# Designing a minibinder for a cyclic nucleotide-binding domain-containing protein

Target sequence: MISIMSKRLELFNGAFSRKLAKGAAVFRQGDRVQSMYLVRSGAVALERPMADGVPLTLHTATANMALAEASLFAETYHCDAVVRSDAEVASLPRPAFLDAIQRRPDAALSLIETYAKEVQAQRARIEILRRRRVADRLDAWLELHDEPPKGEWISVAEQIGVSPPALYRELARRRG

Starting binder: MDKKEYLEIQYEFFEQALGAAEILLARVKKNPNDERTKEQVKRLKELLEELSEEIKEMKEEDR

The two are predicted to dock like this:
């Protein structure tokens, strides 16, 4: 695990890094794919517009997570990438990234494994979201994760698709 | 939030990620003397196929 992660990080050795403030866009849906990105610090959200005008967050990338992996072989980015907390983001032109991958099959396999794990995590999230009741969603989430530290329950609420007040009511019910 | 719209967008995202992974895997150059790499490629191919089938099945159940 650790050695696999450090192999794919080496794909970005020598990449240009930038500091970006909260609210900045790394890329927007429909822009031509020119670069691959790595978050070195902070948080970047992948977002899609929804009919109600509130963007849907598909995934949030934090330290040592790549962006745009779903768009690697596409002509345009499929979503917005928006900075959620001040971030440092490395970039590499897509042709250079693909060339690095071709020269380093171990890094390519590391990246593919990372994609597969991300799909598995999001599949588990969908299974939770398909349940109707907050209690059932919370139980399903707890089967996959250790109980979170205090203050992180807001993130859990987001992951299981319930409002923080609804989750807090369920937590209170469980404590008695 | 429209749950149907949410799920459709999530499935699109998964399929795009798996598609990119499958293309990368097909492009991995194998060292003739590295059986570990060959076995990793085989396991990843099987995993990606399983994930693709599971997501397709989930989409059908949600329709």
């Amino acid at each position: 695990m650790i050695s696999i992660m450090s192999k794919r990080l080496e794909l970005f050795n020598g990449a240009f890094s930038r500091k970006l403030a909260k609210g900045a866009a790394v890329f927007r849906q429909g822009d031509r794919v020119q670069s691959m990105y790595l978050v070195r610090s902070g948080a970047v959200a992948l977002e899609r517009p929804m009919a109600d005008g509130v963007p849907l967050t598909l995934h949030t990338a934090t330290a040592n997570m790549a962006l745009a992996e779903a768009s690697l072989f596409a002509e345009t980015y499929h979503c917005d990438a928006v900075v959620r907390s001040d971030a440092e983001v490395a970039s590499l032109p897509r042709p250079a990234f693909l060339d690095a991958i071709q020269r380093r099959p171990d890094a390519a396999l590391s990246l593919i494994e990372t994609y597969a794990k991300e799909v598995q995590a999001q599949r588990a999230r969908i299974e939770i979201l398909r349940r109707r009741r907050v209690a059932d969603r919370l139980d399903a989430w707890l089967e996959l994760h250790d109980e979170p530290p205090k203050g992180e329950w807001i993130s859990v609420a987001e992951q299981i698709g319930v409002s923080p007040p609804a989750l807090y009511r369920e937590l209170a019910r469980r404590r008695g | 939030m429209d749950k149907k719209e949410y799920l459709e967008i999530q499935y699109e995202f998964f399929e795009q990620a798996l598609g990119a992974a499958e293309i990368l895997l097909a492009r991995v150059k194998k060292n003739p003397n590295d059986e570990r790499t060959k076995e990793q490629v085989k396991r990843l191919k099987e995993l990606l196929e399983e994930l693709s089938e599971e997501i397709k099945e989930m989409k059908e159940e949600d329709r």

All structures and effects of sequence changes described here are computed predictions, not measurements.

## 1. A17V + L25V + E54Q

In the binder, A17 grazes target A70, Y115 and V119, L25 rests on target I112, and E54 forms a salt bridge with target R123. Does this variant gain or lose predicted affinity against the starting design?

It loses a great deal. V17 meets target Y115, but V25 lets go of I112, and Q54 trades the salt bridge for a hydrogen bond to target E127. Losing both hydrophobic contact and a charge pair probably contributes.

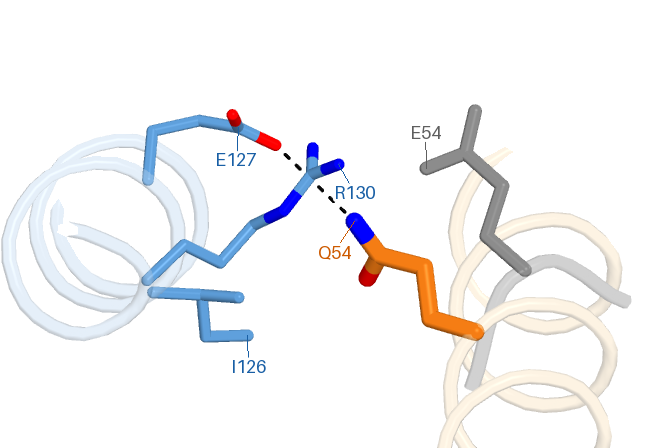
E54Q near target I126, E127 and R130, with the old binder overlaid on the new pose (old side chain gray, new orange, target blue). Throughout, dashed lines are the polar contacts of just the one model drawn; the text goes by what most predictions agree on, which may be fewer bonds.

## 2. Q16K + K29H + L47A

Binder Q16 hydrogen-bonds to target H78, K29 brushes target P105, and L47 lies against target A116. Which way does predicted affinity move?

Downward, so the starting design stays. H29 reaches target P105 and L109, but K16 touches H78 without the hydrogen bond and A47 loses steady contact. Trimming the leucine may leave a gap.

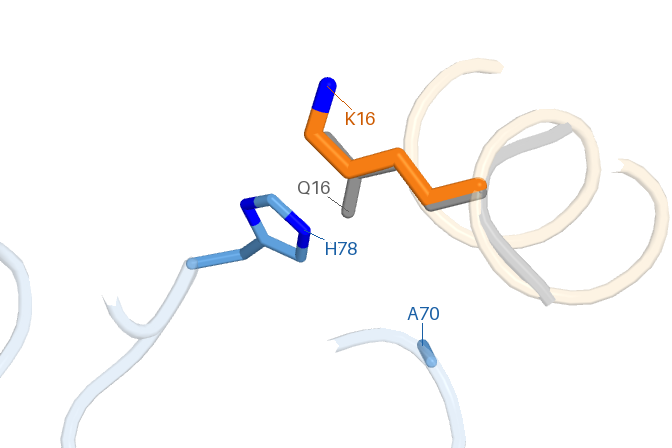
Q16K beside target A70 and H78.

## 3. I9V + L24Y

Binder I9 touches target R48 and L56, while L24 nestles among target L72, F73, I101, L111 and I112. In which direction do these replacements push modelled binding?

Down. Both keep their partners, V9 adds target M50, and Y24 adds target F97 and a hydrogen bond to the E69 backbone. The contacts don't explain the loss, though burying a polar hydroxyl can be costly.

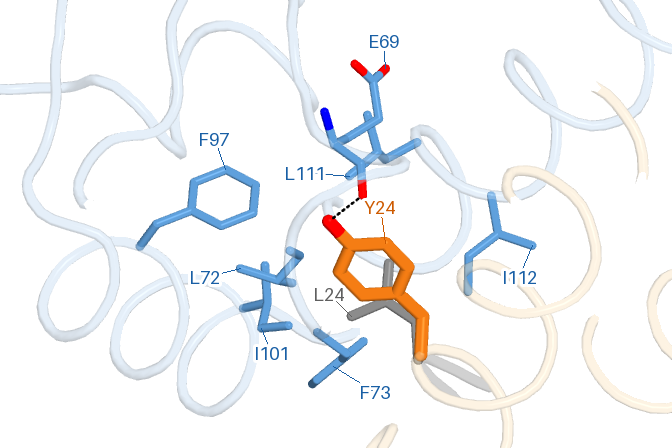
L24Y among target E69, L72, F73, F97, I101, L111 and I112.

## 4. Q40R + L51Q + M58W

On the binder's second helix, Q40 touches target L109, L51 covers target A116, V119 and Q120, and M58 meets target R123, I126 and E127. Is predicted affinity gained or lost?

It is gained, and all three replacements enter the best design so far. R40 forms salt bridges with target D106 and E113, Q51 hydrogen-bonds to target R123 and the A116 backbone, and W58 extends to target R130. Better charge matching and a broad ring against long side chains could both help, but their shares are unknown.

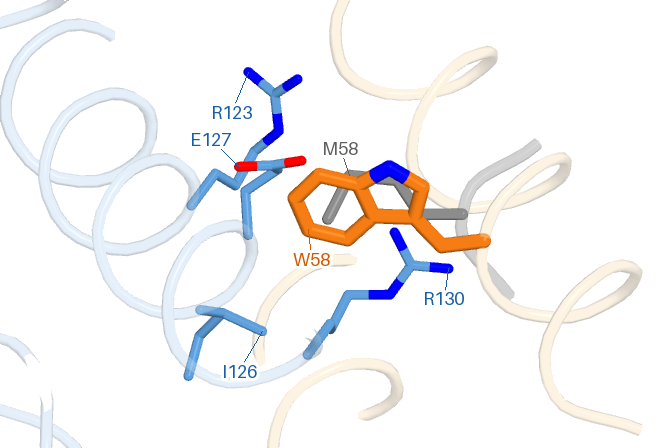
M58W against target R123, I126, E127 and R130.

## 5. L7F + I9L

Binder L7 now leans on target R130, and I9 on target R48, M50 and L56. Where does predicted affinity go, relative to the best design so far?

It falls. F7 adds target I126 and L129, but L9 loses R48, and binder A21 comes away from target Y115. The new shapes may seat the first helix less well.

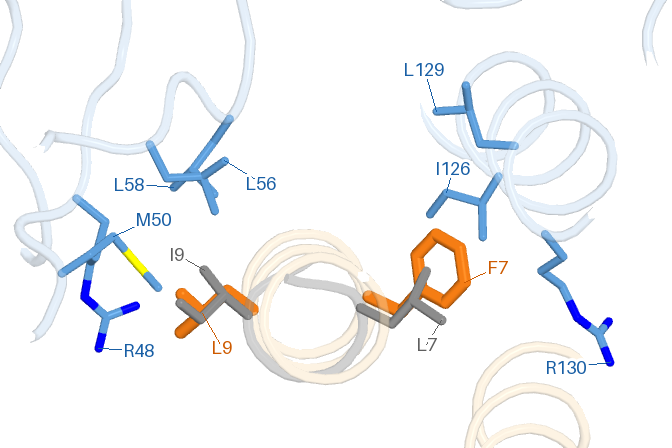
L7F and I9L near target R48, M50, L56, I126, L129 and R130.

## 6. F14Q + R40W

Binder F14 lies across target Q122, R123 and I126, and R40 pairs with target D106 and E113. Which way is modelled binding pushed?

Sharply downward. Q14 touches target V119 and R123 but loses I126, while W40 sits on target D106, L109 and S110 without salt bridges. The likely cost is a double mismatch, with a polar group at a greasy site and a neutral ring at an acidic one.

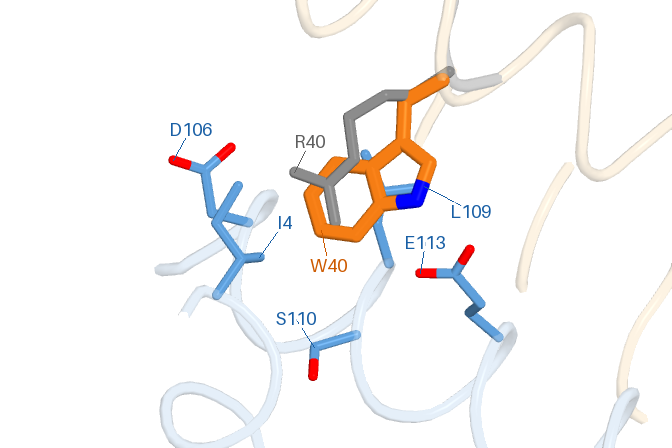
R40W beside target D106, L109, S110 and E113.

## 7. Q16K + I23R

In the best design so far, binder Q16 touches target H78 without a hydrogen bond, and I23 rests on target F73. Does the variant gain or lose predicted affinity?

It gains, and both replacements are carried forward. K16 and R23 keep the same partners, and binder Y11 picks up target R130. Contacts explain little here, though added positive charge might suit nearby target E69. Q16K also appeared in a losing variant, so its effect can't be read from this pair alone.

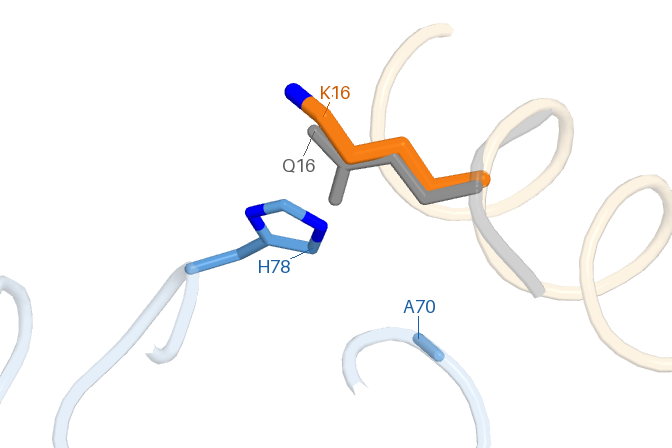
Q16K with target A70 and H78.

## 8. A17S + Q51A

Binder A17 sits against target Y115, while Q51 hydrogen-bonds to target R123 and the backbone of A116 and Q120. In which direction does predicted affinity move?

Far downward. S17 only skims target A70 and V119, and A51 has no lasting contact. Alanine cannot supply glutamine's hydrogen bonds, and serine may be too polar for the spot beside Y115.

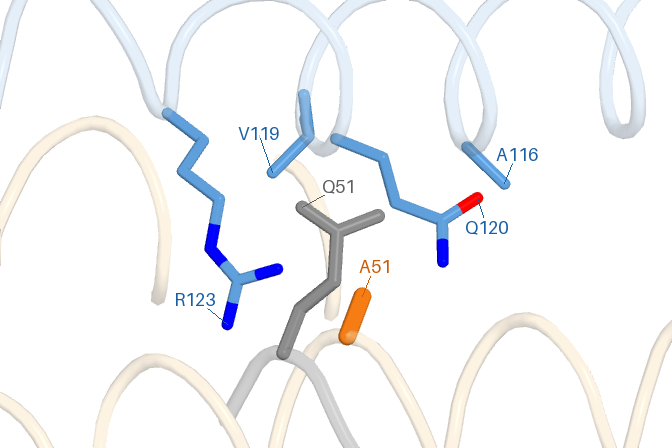
Q51A facing target A116, V119, Q120 and R123.

## 9. Y6L + A21T

Binder Y6 touches target L56 and I126 and hydrogen-bonds to target R125, while A21 meets target Y115. Where do these replacements push modelled binding?

Nowhere much, and neither is kept. L6 contacts target L56 and L129, and T21 stays on Y115. The tyrosine's hydrogen bond seems dispensable when hydrophobic contact remains, unless the two changes offset each other.

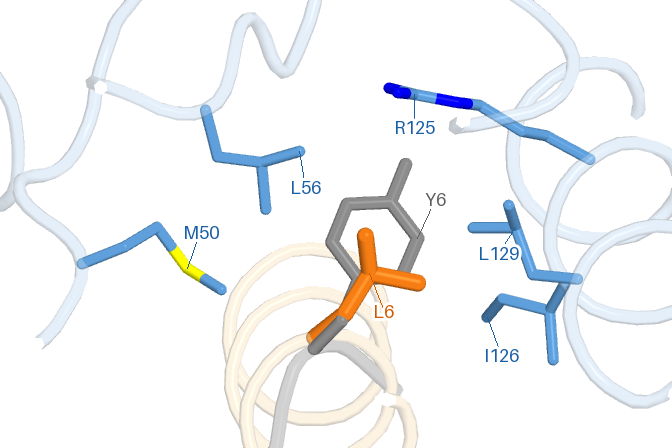
Y6L among target M50, L56, R125, I126 and L129.

## 10. A20L + R27L + E54W

Binder A20 touches target A70, R27 lies on target F73, and E54 pairs with target R123. Is affinity predicted to be gained or lost?

Lost, by a wide margin. L20 spreads across target E69, A70, L72, F73 and Y115, L27 adds target I101, and W54 touches R123 without a salt bridge. Crowding at position 20 is plausible, and this is another large drop that involves removing E54's charge.

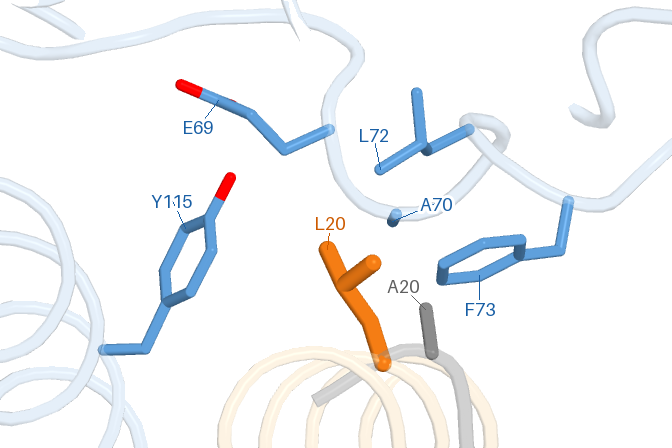
A20L among target E69, A70, L72, F73 and Y115.

## 11. Q10L + N31Q

Binder Q10 contacts target I126, whereas N31 has no regular partner. Which direction does predicted affinity take?

Downward. Q31 stays clear of the target, and L10 adds target L56 and L58. However, binder M1, K3 and Y6 each lose an interaction, suggesting that the leucine unsettles the start of the helix.

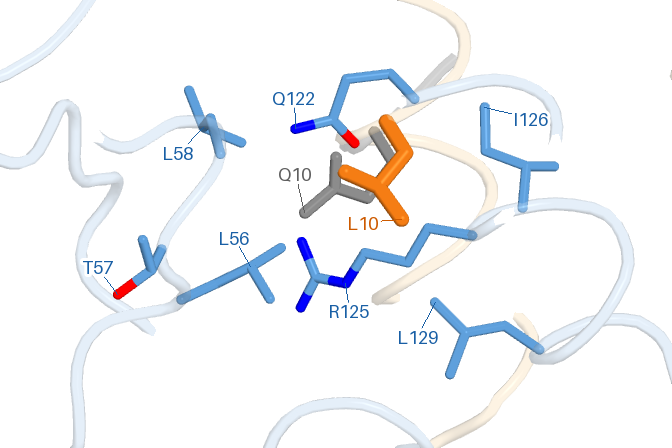
Q10L near target L56, L58, Q122, R125, I126 and L129.

## 12. I9F + D62E

Binder I9 fits against target R48, M50 and L56, and D62 forms a salt bridge with target R130. How does modelled binding shift?

It weakens. E62 preserves the bridge, but F9 loses M50 and binder Y11 loses R130. Valine, leucine and phenylalanine at position 9 have each appeared in losing variants, hinting that isoleucine's shape matters, although none was tested alone.

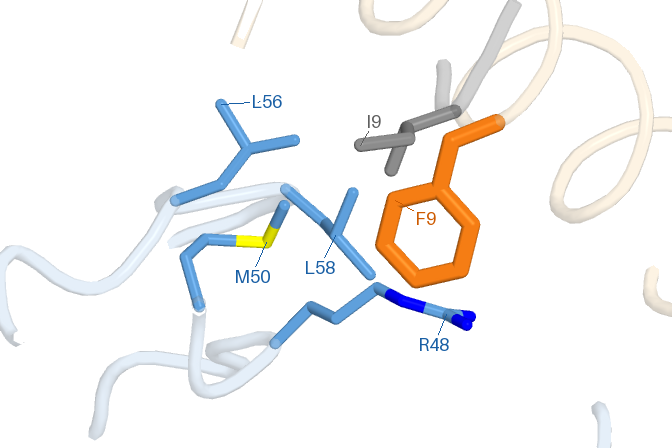
I9F beside target R48, M50, L56 and L58.

## 13. L24W + K29V + I55Y

Binder L24 sits among target L72, F73, I101 and I112, K29 grazes target Q102 and P105, and I55 touches target R123. Does predicted affinity rise or fall?

It falls steeply, and the binder shifts position. W24 leaves L72 for target L98, Q102 and A108, while V29 and Y55 make no stable contact. As with tyrosine, a large ring may fit this pocket poorly.

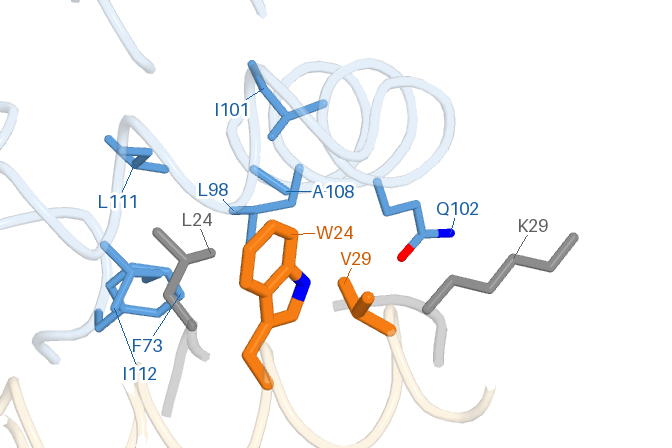
L24W and K29V, with target F73, L98, I101, Q102, A108, L111 and I112.

## 14. K3Q + R23I

Binder K3 hydrogen-bonds to the backbone of target L129, R130 and R131, close to the like-charged R137. Binder R23 lies on target F73. Which way does predicted affinity move?

Steeply down. Q3 hardly reaches the target, while I23 still meets F73. Lysine's backbone bonds may outweigh any repulsion from R137, but undoing I23R could also contribute.

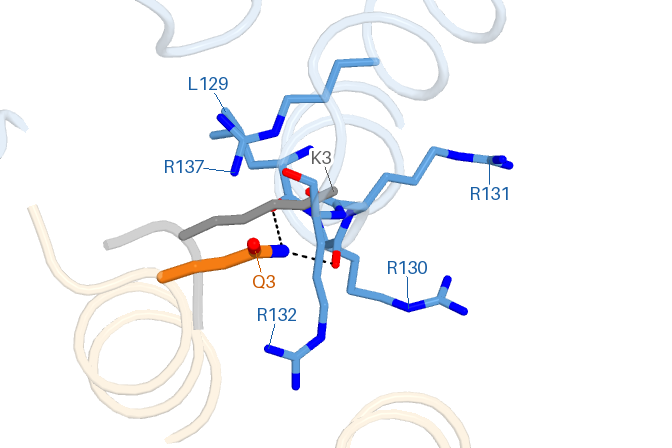
K3Q near target L129, R130, R131, R132 and R137.

## 15. F14Q + K16Q + D62Y

Binder F14 covers target Q122, R123 and I126, K16 touches target H78, and D62 pairs with target R130. In which direction is modelled binding pushed?

Downward. Q16 regains a hydrogen bond to H78, but Q14 again loses I126, and Y62 touches R130 without a salt bridge. The lost aromatic contact and charge pair probably outweigh the restored bond.

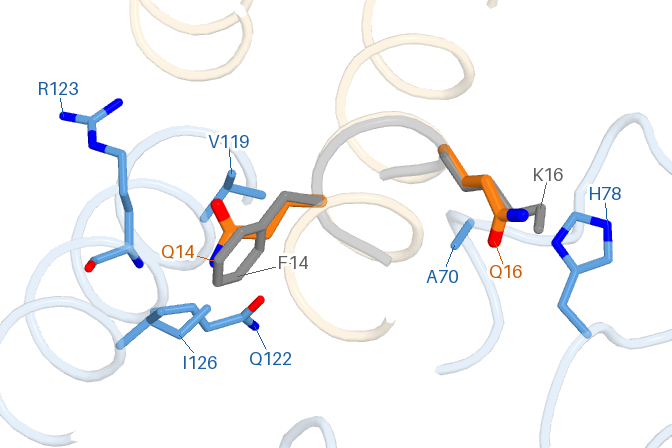
F14Q and K16Q, with target A70, H78, V119, Q122, R123 and I126.

## 16. M1L + L25I

Binder M1 touches target M50 and L56, and L25 rests on target I112. Is predicted affinity gained or lost?

Neither; it is about the same, and the replacements are not kept. L1 retains L56, and I25 holds on to I112, as valine did not. Similarly sized hydrophobic side chains seem acceptable at both positions.

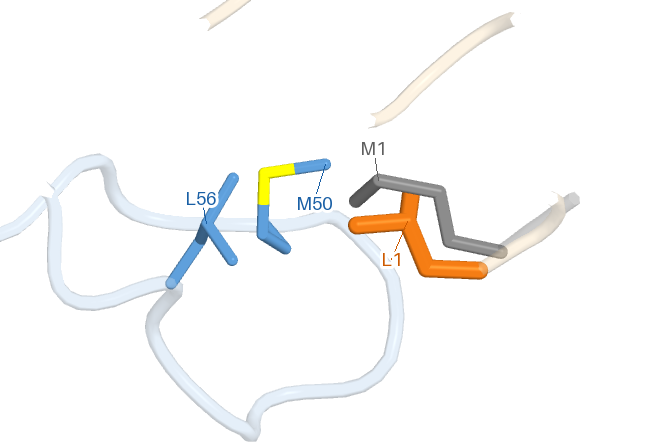
M1L beside target M50 and L56.

## What this target wants

The best design overall is variant 7, which carries Q16K + I23R + Q40R + L51Q + M58W and is predicted to bind far better than the start, with a confidently modelled interface.

Its sequence: MDKKEYLEIQYEFFEKALGAAERLLARVKKNPNDERTKERVKRLKELLEEQSEEIKEWKEEDR

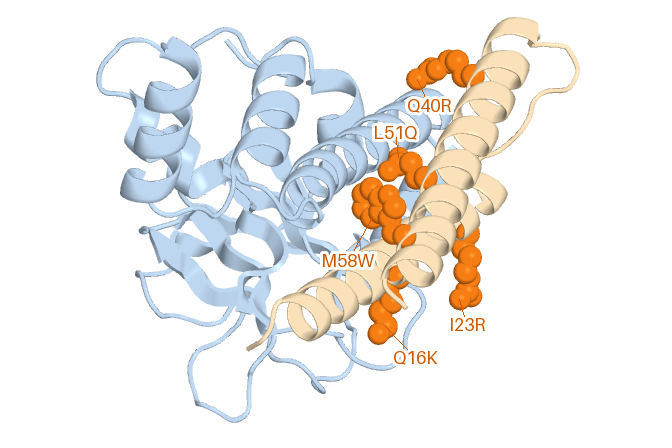
The final complex, with the target pale blue, the binder pale orange and side chains that differ from the start as orange spheres.

Replacements always came in groups, so preferences at single positions are inferences. Along the binder's first helix, the predictions favor hydrophobic side chains of fitting size: I9 against target M50 and L56, F14 against I126, small alanines at 17 and 20 by Y115 and A70, L24 in the pocket around F73, and leucine or isoleucine at 25 against I112. They also favor K3 reaching the target backbone, and the K16 and R23 pair near target H78 and F73.

Along the second helix, they favor matched charges and hydrogen bonds: R40 for target D106 and E113, Q51 for R123 and the nearby backbone, E54 for R123, and an acid at 62 for R130. Binder W58 spans the stretch between those two arginines.

The predictions argue against large rings at binder positions 9 and 24, glutamine at 14, and giving up salt bridges. Extra contacts alone are a poor guide, since several bulkier side chains touch more of the target in variants predicted to bind less well.